The target is a DUF4145 domain-containing protein from Thermus, possibly just one domain of it: MLYPQTGEAPPPHPDMPPAIRELYEEARGVLPASPRASAALLRVALEGLLEEAGNEKGSLADRLKRAHEEGKLTTQTYKLAGVLRLGGNAAAHYELWKIDPSQGQEDREMILALFEFLNEVTEELIAKPKRLEEMEQKLSRKLREEGP

The starting binder is a 79-residue minibinder: MSSRSSSDRARRLARRLARQLERGFGPGLARYFLSSPDDDDDSILNSEALRSFFGDSDEDKILFVAFVRAARRLLRRLS

A model of the two together, with the target as the first chain:
């Protein structure tokens, strides 16, 4: 398979929950026509990923900070959220519907980085805990079978 | 995970999309398009109501359409 290149939004992480994947795919499809709509959908997807980790309350900024403080997001991933301005003041979420026209030069590379961020969050909040839980369950079964 | 837990996640995400549509465009327009019984998204999204509300605003229309399409797909997963 030939890979057309750089600048295309990456596919969703294989462990992304199906309902969140629906949002991710819609964001991929709308990106050429509206980076704003794409980013708005990805923020909802991110809120859904945080909810999967039991993180339902507060602003997006509070939820990302809490996920990091609980050890569910690495420091590197949490810092990236700040660079992408995902945890900025509450006005950022409110302003998605009232975007300032003087900021019309939406950086498509910033939006592509947001897609990559969603996949990294999926890895840390969903995929890695799932693999560790499976390993722990297998190990616990073996120890019981060998104990007596 | 159980199918009930998966349905709960889809419902919650659809609700989040609906609330953002209501905040951005008002509750009447959002509820009209989200509660329509028509299974054909293209029919709903090309409706005279949608055209009348947005007029020439292509960017707001594109955002609205993307959210409605996503929400309706999520709601259909509950069926």
């Amino acid at each position: 398979m030939l890979y057309p290149q750089t600048g295309e939004a990456p596919p969703p992480h294989p462990d992304m929950p199906p309902a969140i994947r629906e949002l991710y795919e819609e964001a991929r499809g709308v990106l050429p026509a509206s980076p704003r709509a794409s980013a708005a959908l990805l923020r909802v997807a991110l809120e859904g990923l945080l909810e999967e980790a039991g993180n339902e309350k507060g602003s997006l900024a509070d939820r990302l900070k809490r996920a990091h403080e609980e050890g569910k997001l690495t420091t590197q991933t949490y810092k990236l959220a700040g660079v992408l301005r995902l945890g900025g003041n509450a006005a950022a979420h409110y302003e998605l519907w009232k975007i300032d026209p003087s900021q019309g030069q939406e950086d498509r590379e910033m939006i592509l980085a947001l897609f990559e961020f969603l996949n990294e969050v999926t890895e840390e909040l969903i995929a890695k805990p799932k693999r560790l839980e499976e390993m722990e369950q297998k190990l616990s079964r073996k120890l019981r079978e060998e104990g007596p | 995970m159980s199918s009930r837990s998966s349905s709960d996640r889809a419902r919650r995400l659809a609700r989040r999309l609906a609330r953002q549509l209501e905040r951005g465009f008002g509750p009447g327009l959002a509820r009209y398009f989200l509660s329509s019984p028509d299974d054909d998204d293209d029919s709903i999204l090309n409706s005279e109501a949608l055209r009348s509300f947005f007029g020439d605003s292509d960017e707001d229309k594109i955002l609205f359409v993307a959210f409605v399409r996503a929400a309706r797909r999520l709601l259909r997963r509950l069926s």

The site is largely helical. On the target, Ala19, Ile20, Leu23, Ala37, Ala40, Leu41 and Val44 form a nonpolar surface, with Leu96 and Trp97 on a neighboring loop. Around it lie Arg36 and the acidic Glu22, Glu26, Glu47, Glu51 and Glu52. The binder faces this surface with helices 1 and 5.

All the structures and binding effects that follow come from computation, and none has been measured. Each step makes mutations in the current lead, initially the starting binder, and is judged against it.

Step 1 combines R12Y, R16Q and L21I in helix 1, and is expected to hurt binding. Binder Arg12 forms a salt bridge with target Glu51, while Arg16 pairs with target Glu47 and Glu51 and rests on Val44. Tyrosine keeps some packing and glutamine only a faint touch, and neither is charged. Ile21 loses a marginal contact with target Trp97. The missing salt bridges are the likeliest cost, even though binder Arg16 sits near the like charge of target Arg63.

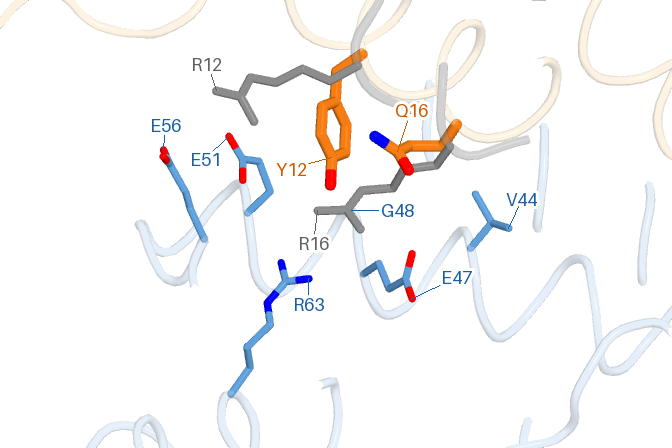
R16Q and R12Y near target Val44, Glu47, Glu51 and Arg63, with old side chains gray, new ones orange and target residues blue. Only one of the repeated predictions is pictured each time, with dashes for its possible hydrogen bonds; the text goes by what most predictions agree on, which may be fewer bonds.

In step 2, L13I, Q20D and L21A are expected to hurt badly, and the binder has no reliable placement. In the lead, Leu13 fits against target Ala19, Ile20 and Leu23, while Gln20 and, weakly, Leu21 meet target Trp97. Isoleucine branches close to the backbone, aspartate is a poor helix former, and alanine removes bulk. Any of these could contribute.

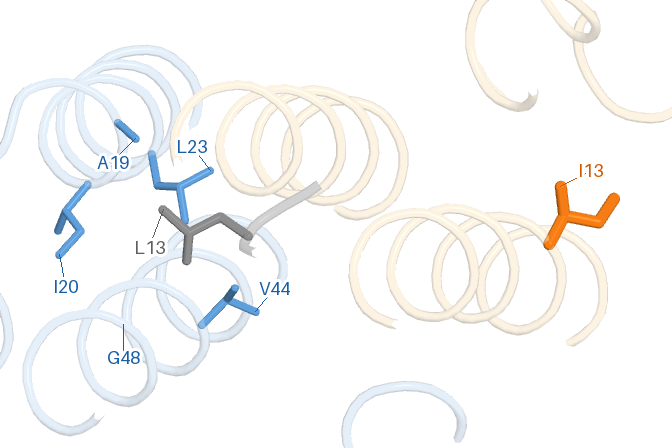
L13I, laid onto the earlier design's pose, with target Ala19, Ile20 and Leu23.

Step 3 makes L63F alone, which is expected to hurt. Leu63, in helix 5, lies against target Arg36, Ala37 and Trp97. Phenylalanine keeps those partners and adds Ala40, so touching more of the target is no guarantee of a better fit. The rigid ring may suit this spot less well than leucine.

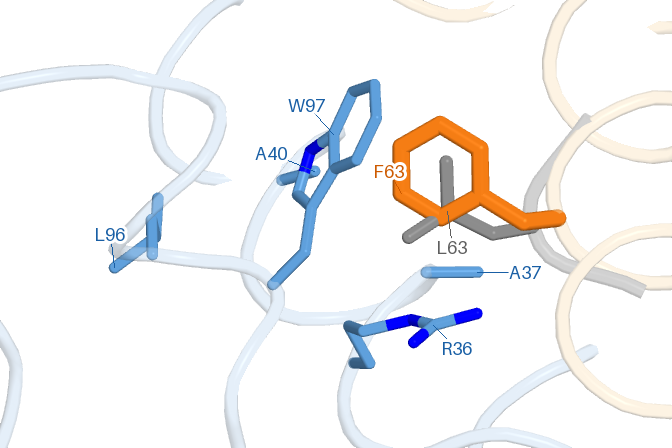
L63F beside target Arg36, Ala37, Ala40 and Trp97.

Step 4 brings A14Y, F67L and R77A, and is expected to leave binding about the same, so the lead stays. Binder position 14 makes no steady contact either way. Phe67 covers target Ala40, Leu41 and Trp97, whereas leucine reaches only Leu41, and Ala77 gives up a salt bridge to target Glu22. These contacts appear dispensable in this combination, although opposing effects could be canceling.

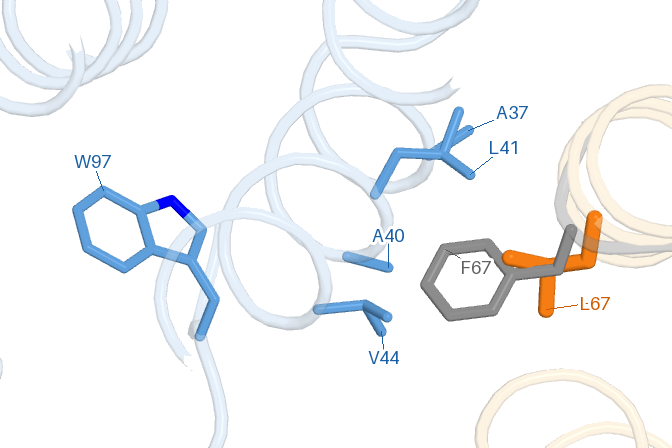
F67L with target Ala40, Leu41 and Trp97.

For Q20R, F25H and A66G in step 5, the change is expected to hurt greatly, leaving no dependable pose. The binder's Gln20 and Phe25 both lean on target Trp97, and Ala66 grazes target Glu26, Val30 and Leu41. Histidine makes a nonpolar contact more polar, arginine adds length and charge, and glycine tends to loosen a helix. Their effects cannot be separated.

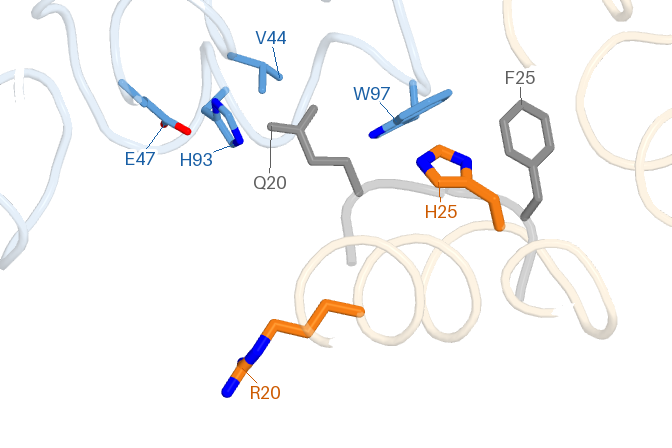
Q20R and F25H, laid onto the earlier design's pose, near target Val44, Glu47, His93 and Trp97.

Step 6 is L74F, and it is expected to hurt. Leu74, late in helix 5, sits on target Ala19 and Glu22. The ring retains both and also reaches target Leu23. As at position 63, the extra reach brings no predicted benefit, perhaps because the shape matches the surface less well.

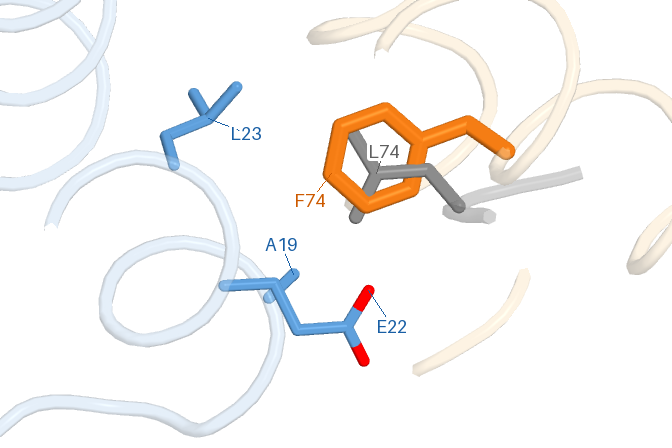
L74F against target Ala19, Glu22 and Leu23.

Together, R23W, L63K and F67W in step 7 are expected to hurt severely, and no convincing complex emerges. Binder Arg23 has no steady partner, but Leu63 and Phe67 cover the target's nonpolar center. Lysine would bring a positive charge close to target Arg36, and tryptophan at 67 may crowd target Ala40 and Leu41.

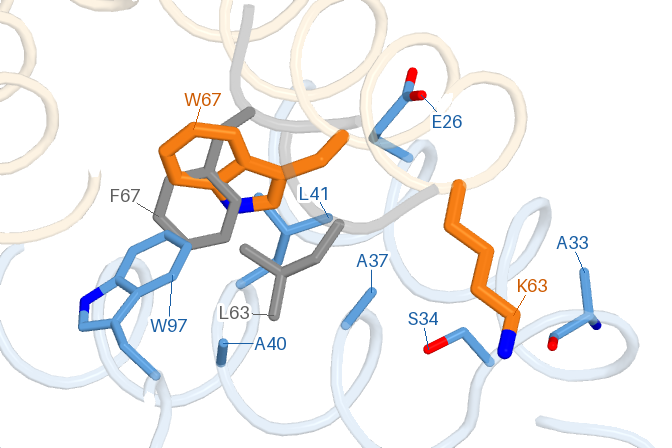
F67W and L63K, laid onto the earlier design's pose, with target Ala37, Ala40, Leu41 and Trp97.

Step 8 makes F53R in helix 4, which is expected to help greatly and becomes the current lead. Neither phenylalanine nor arginine steadily touches the target, so direct contacts do not explain the gain. An effect on the binder's own fold is possible. In the new model, binder Phe25, Leu63 and Phe67 rest on target Leu96 in place of Trp97.

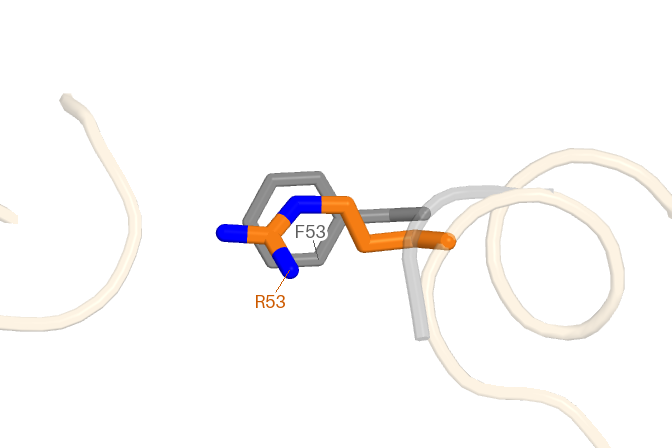
F53R, with no target residue close enough to be drawn.

With L63I in step 9, little change in binding is expected, and leucine is kept. Isoleucine still meets target Ala37 and Leu96 but lets go of Arg36, and binder Asp60 loses its salt bridge to that arginine. Set beside L63F, this suggests that a medium-sized aliphatic side chain matters more here than its exact branching.

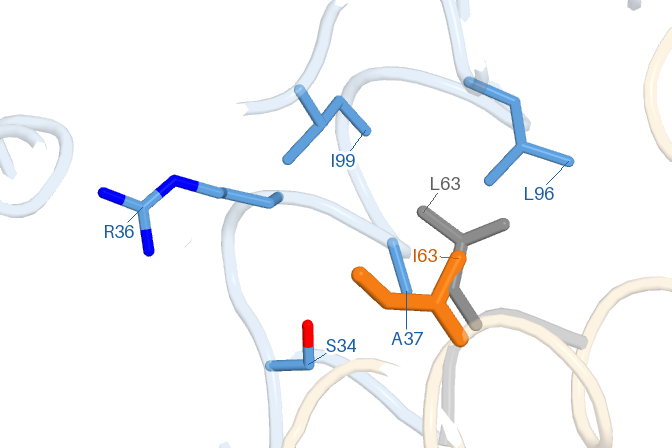
L63I among target Arg36, Ala37 and Leu96.

Step 10 combines F25I, E59T and F67R, and is expected to hurt heavily, with no trustworthy pose. In the lead, Phe25 touches target Leu96, Glu59 hydrogen-bonds to target Ser34 and lies along Arg36, and Phe67 covers target Ala40, Leu41 and Leu96. Burying arginine in that greasy patch is a plausible cause, but the other two mutations may share the cost.

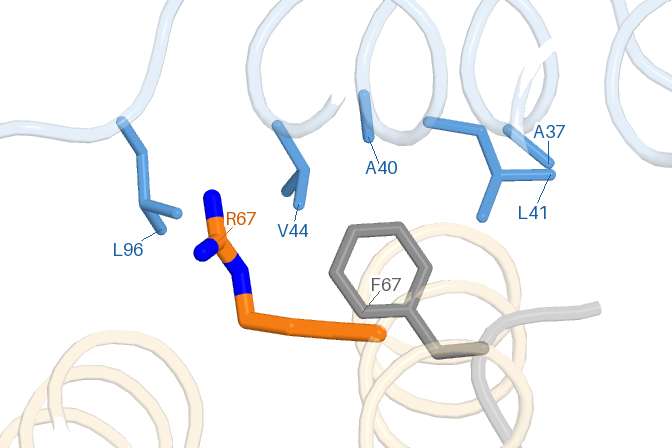
F67R with target Ala40, Leu41, Val44 and Leu96.

L74P, in step 11, is expected to hurt a great deal, and the binder again lacks a settled position. Proline cannot donate the backbone hydrogen bond that a helix needs. It probably distorts helix 5 as well as removing leucine's contact with target Ala19 and Glu22.

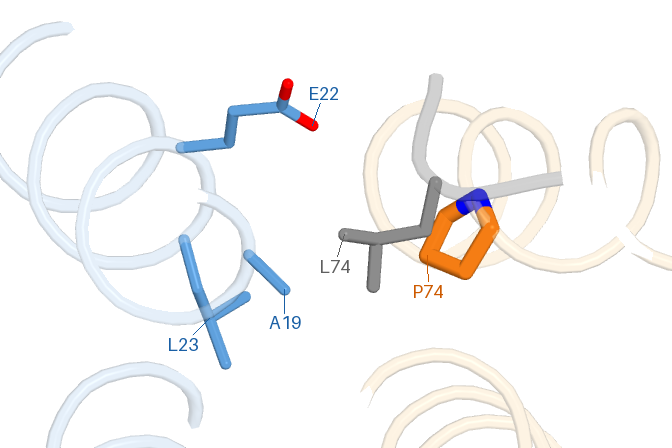
L74P near target Ala19, Glu22 and Leu23.

In step 12, R23K, E59W and R73A are expected to hurt sharply. Lys23 gains a salt bridge to target Glu95, which arginine only brushed. Trp59, however, trades the contacts with target Ser34 and Arg36 for packing on Pro101, and Ala73 abandons salt bridges to target Glu22 and Glu26. The lost polar interactions seem to outweigh the gains.

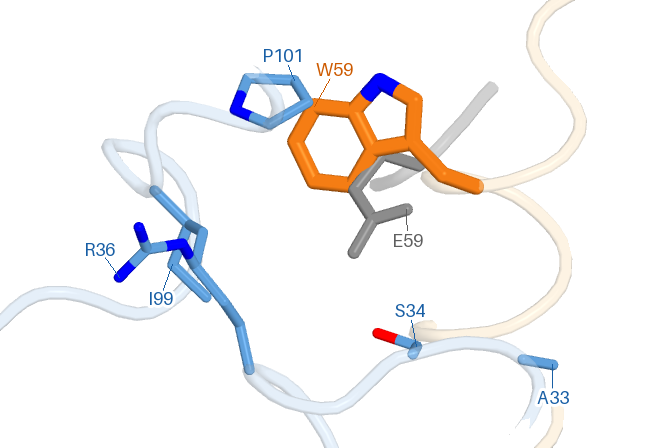
E59W near target Ser34, Arg36 and Pro101.

Step 13 introduces R23E, R69M and A70W, which are expected to hurt strongly and yield no credible placement. Binder Arg69 pairs with target Glu26, and Ala70 sits against the same residue. Methionine removes the charge, while tryptophan needs far more room than alanine. Glu23 could also be repelled by target Glu95.

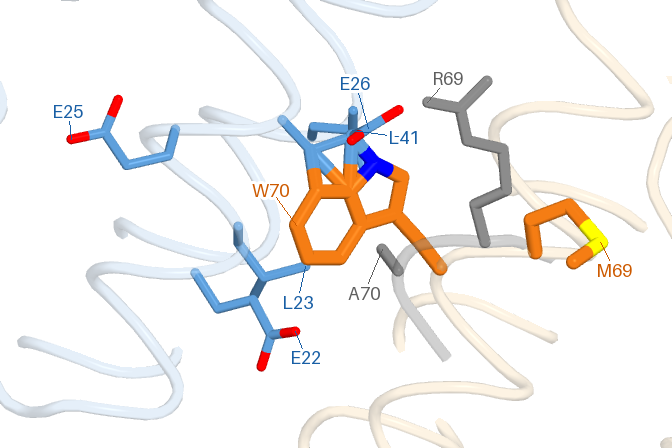
A70W and R69M with target Glu22, Leu23, Glu26 and Leu41.

For step 14, the mutations are S2H, E59K and L63R, and they are expected to hurt substantially. Binder position 2, in a loop, stays clear of the target. Lys59 loses hold of target Ser34 and Arg36. The binder's new Arg63 keeps target Ala37 but places its charge beside target Arg36, and binder Asp60 no longer pairs with that residue. Repulsion is a reasonable inference, consistent with the lysine in step 7, though neither mutation at 63 is tested alone.

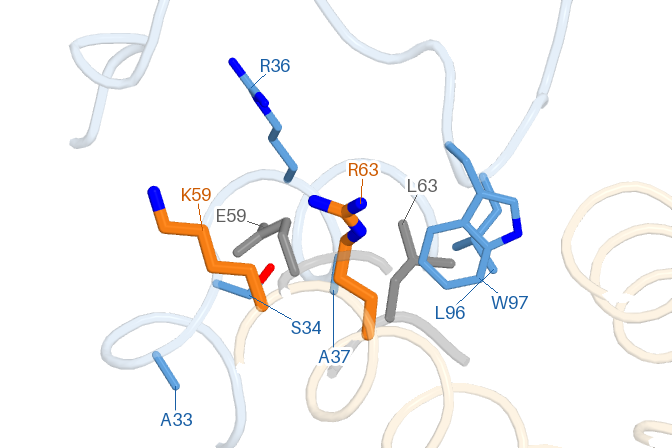
L63R and E59K around target Ser34, Arg36, Ala37 and Leu96.

Step 15, L74V, is expected to hurt. The shorter valine only skims target Ala19, Glu22 and Leu23, and new packing by binder Arg77 on target Pro18 and Glu22 does not make up the difference. With phenylalanine and proline also disfavored, leucine seems to offer the best mix of length, shape and helix preference among those tried.

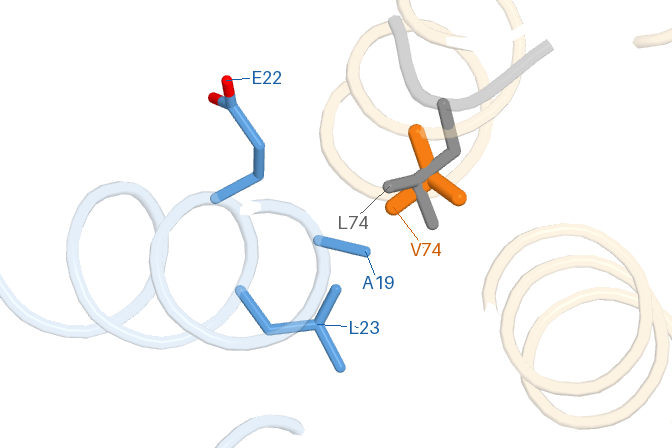
L74V beside target Ala19, Glu22 and Leu23.

Q20P in step 16 is expected to hurt considerably. Binder Gln20 now only brushes target Val44, Glu47, Leu96 and Trp97, and proline actually packs on Trp97. Elsewhere, however, the salt bridges from binder Arg4 to target Glu56 and from binder Arg69 to target Glu26 disappear. Such distant losses suggest that proline disturbs helix 1 and shifts the binder.

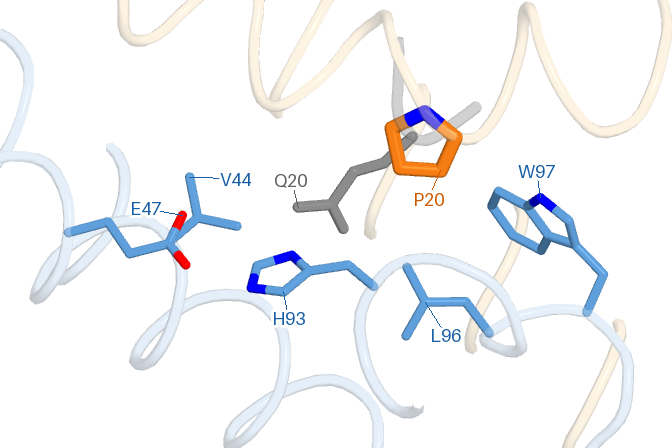
Q20P near target Val44, Glu47, Leu96 and Trp97.

Step 17 combines A10Y, A30T and I62Y, which are expected to help and are carried forward. In helix 1, Tyr10 turns a faint contact with target Ala19 into real packing. In helix 5, Tyr62 lies on target Ala33 and Ser34, as isoleucine did. Position 30, in helix 2, makes no steady contact before or after. The rings may cover these small target residues more fully, but no single mutation can be given the credit.

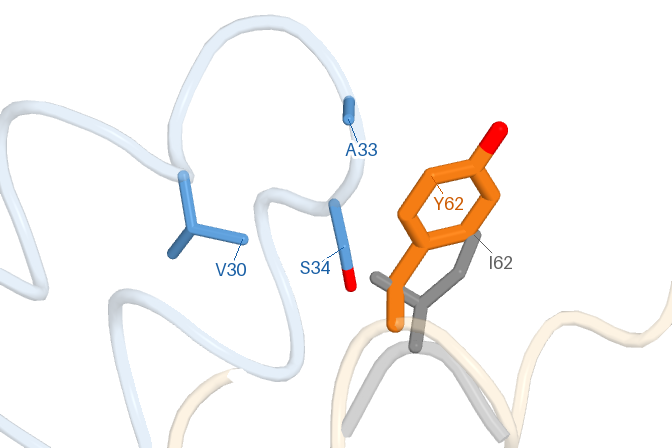
I62Y with target Val30, Ala33 and Ser34.

The best design therefore carries F53R, A10Y, A30T and I62Y. Its interface is modelled with confidence, and it is predicted to bind far better than the starting binder: MSSRSSSDRYRRLARRLARQLERGFGPGLTRYFLSSPDDDDDSILNSEALRSRFGDSDEDKYLFVAFVRAARRLLRRLS

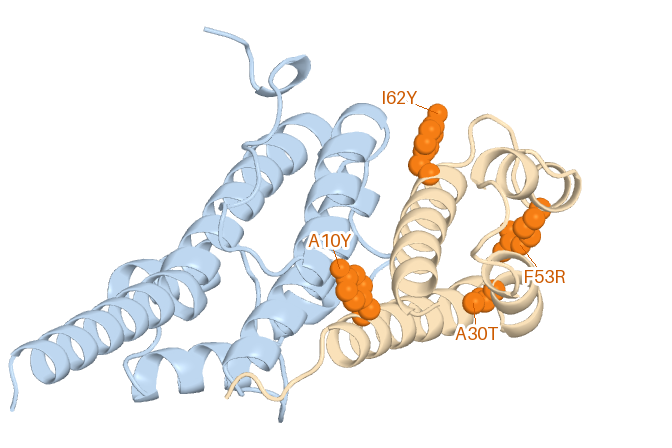
The whole final complex, with the target pale blue, the binder pale orange and side chains that differ from the start as orange spheres.

Against this target, the predictions favor two intact helices presenting a nonpolar center. Binder Leu13 and Leu17 cover the area around target Leu23, and Phe67 covers target Ala40, Leu41, Val44 and Leu96, with leucine tolerated at 67 in one combination. Position 63 does best with leucine or isoleucine, and position 74 with leucine. At the edges, tyrosines at 10 and 62 are favored as a set with Thr30. Arg53 gives the largest predicted gain from outside the interface.

Around the center, the predictions favor complementary charge: binder arginines at 9, 12 and 16 facing target Glu52, Glu51 and Glu47, arginines at 69 and 73 facing target Glu26 and Glu22, and acidic residues at 59 and 60 near target Arg36. Binder Arg77 appears more expendable. They disfavor proline in either contact helix and phenylalanine at 63 or 74. On the less direct evidence of combined mutations, they also argue against positive charge near target Arg36, charge in the nonpolar center, and tryptophan at binder positions 59, 67 or 70.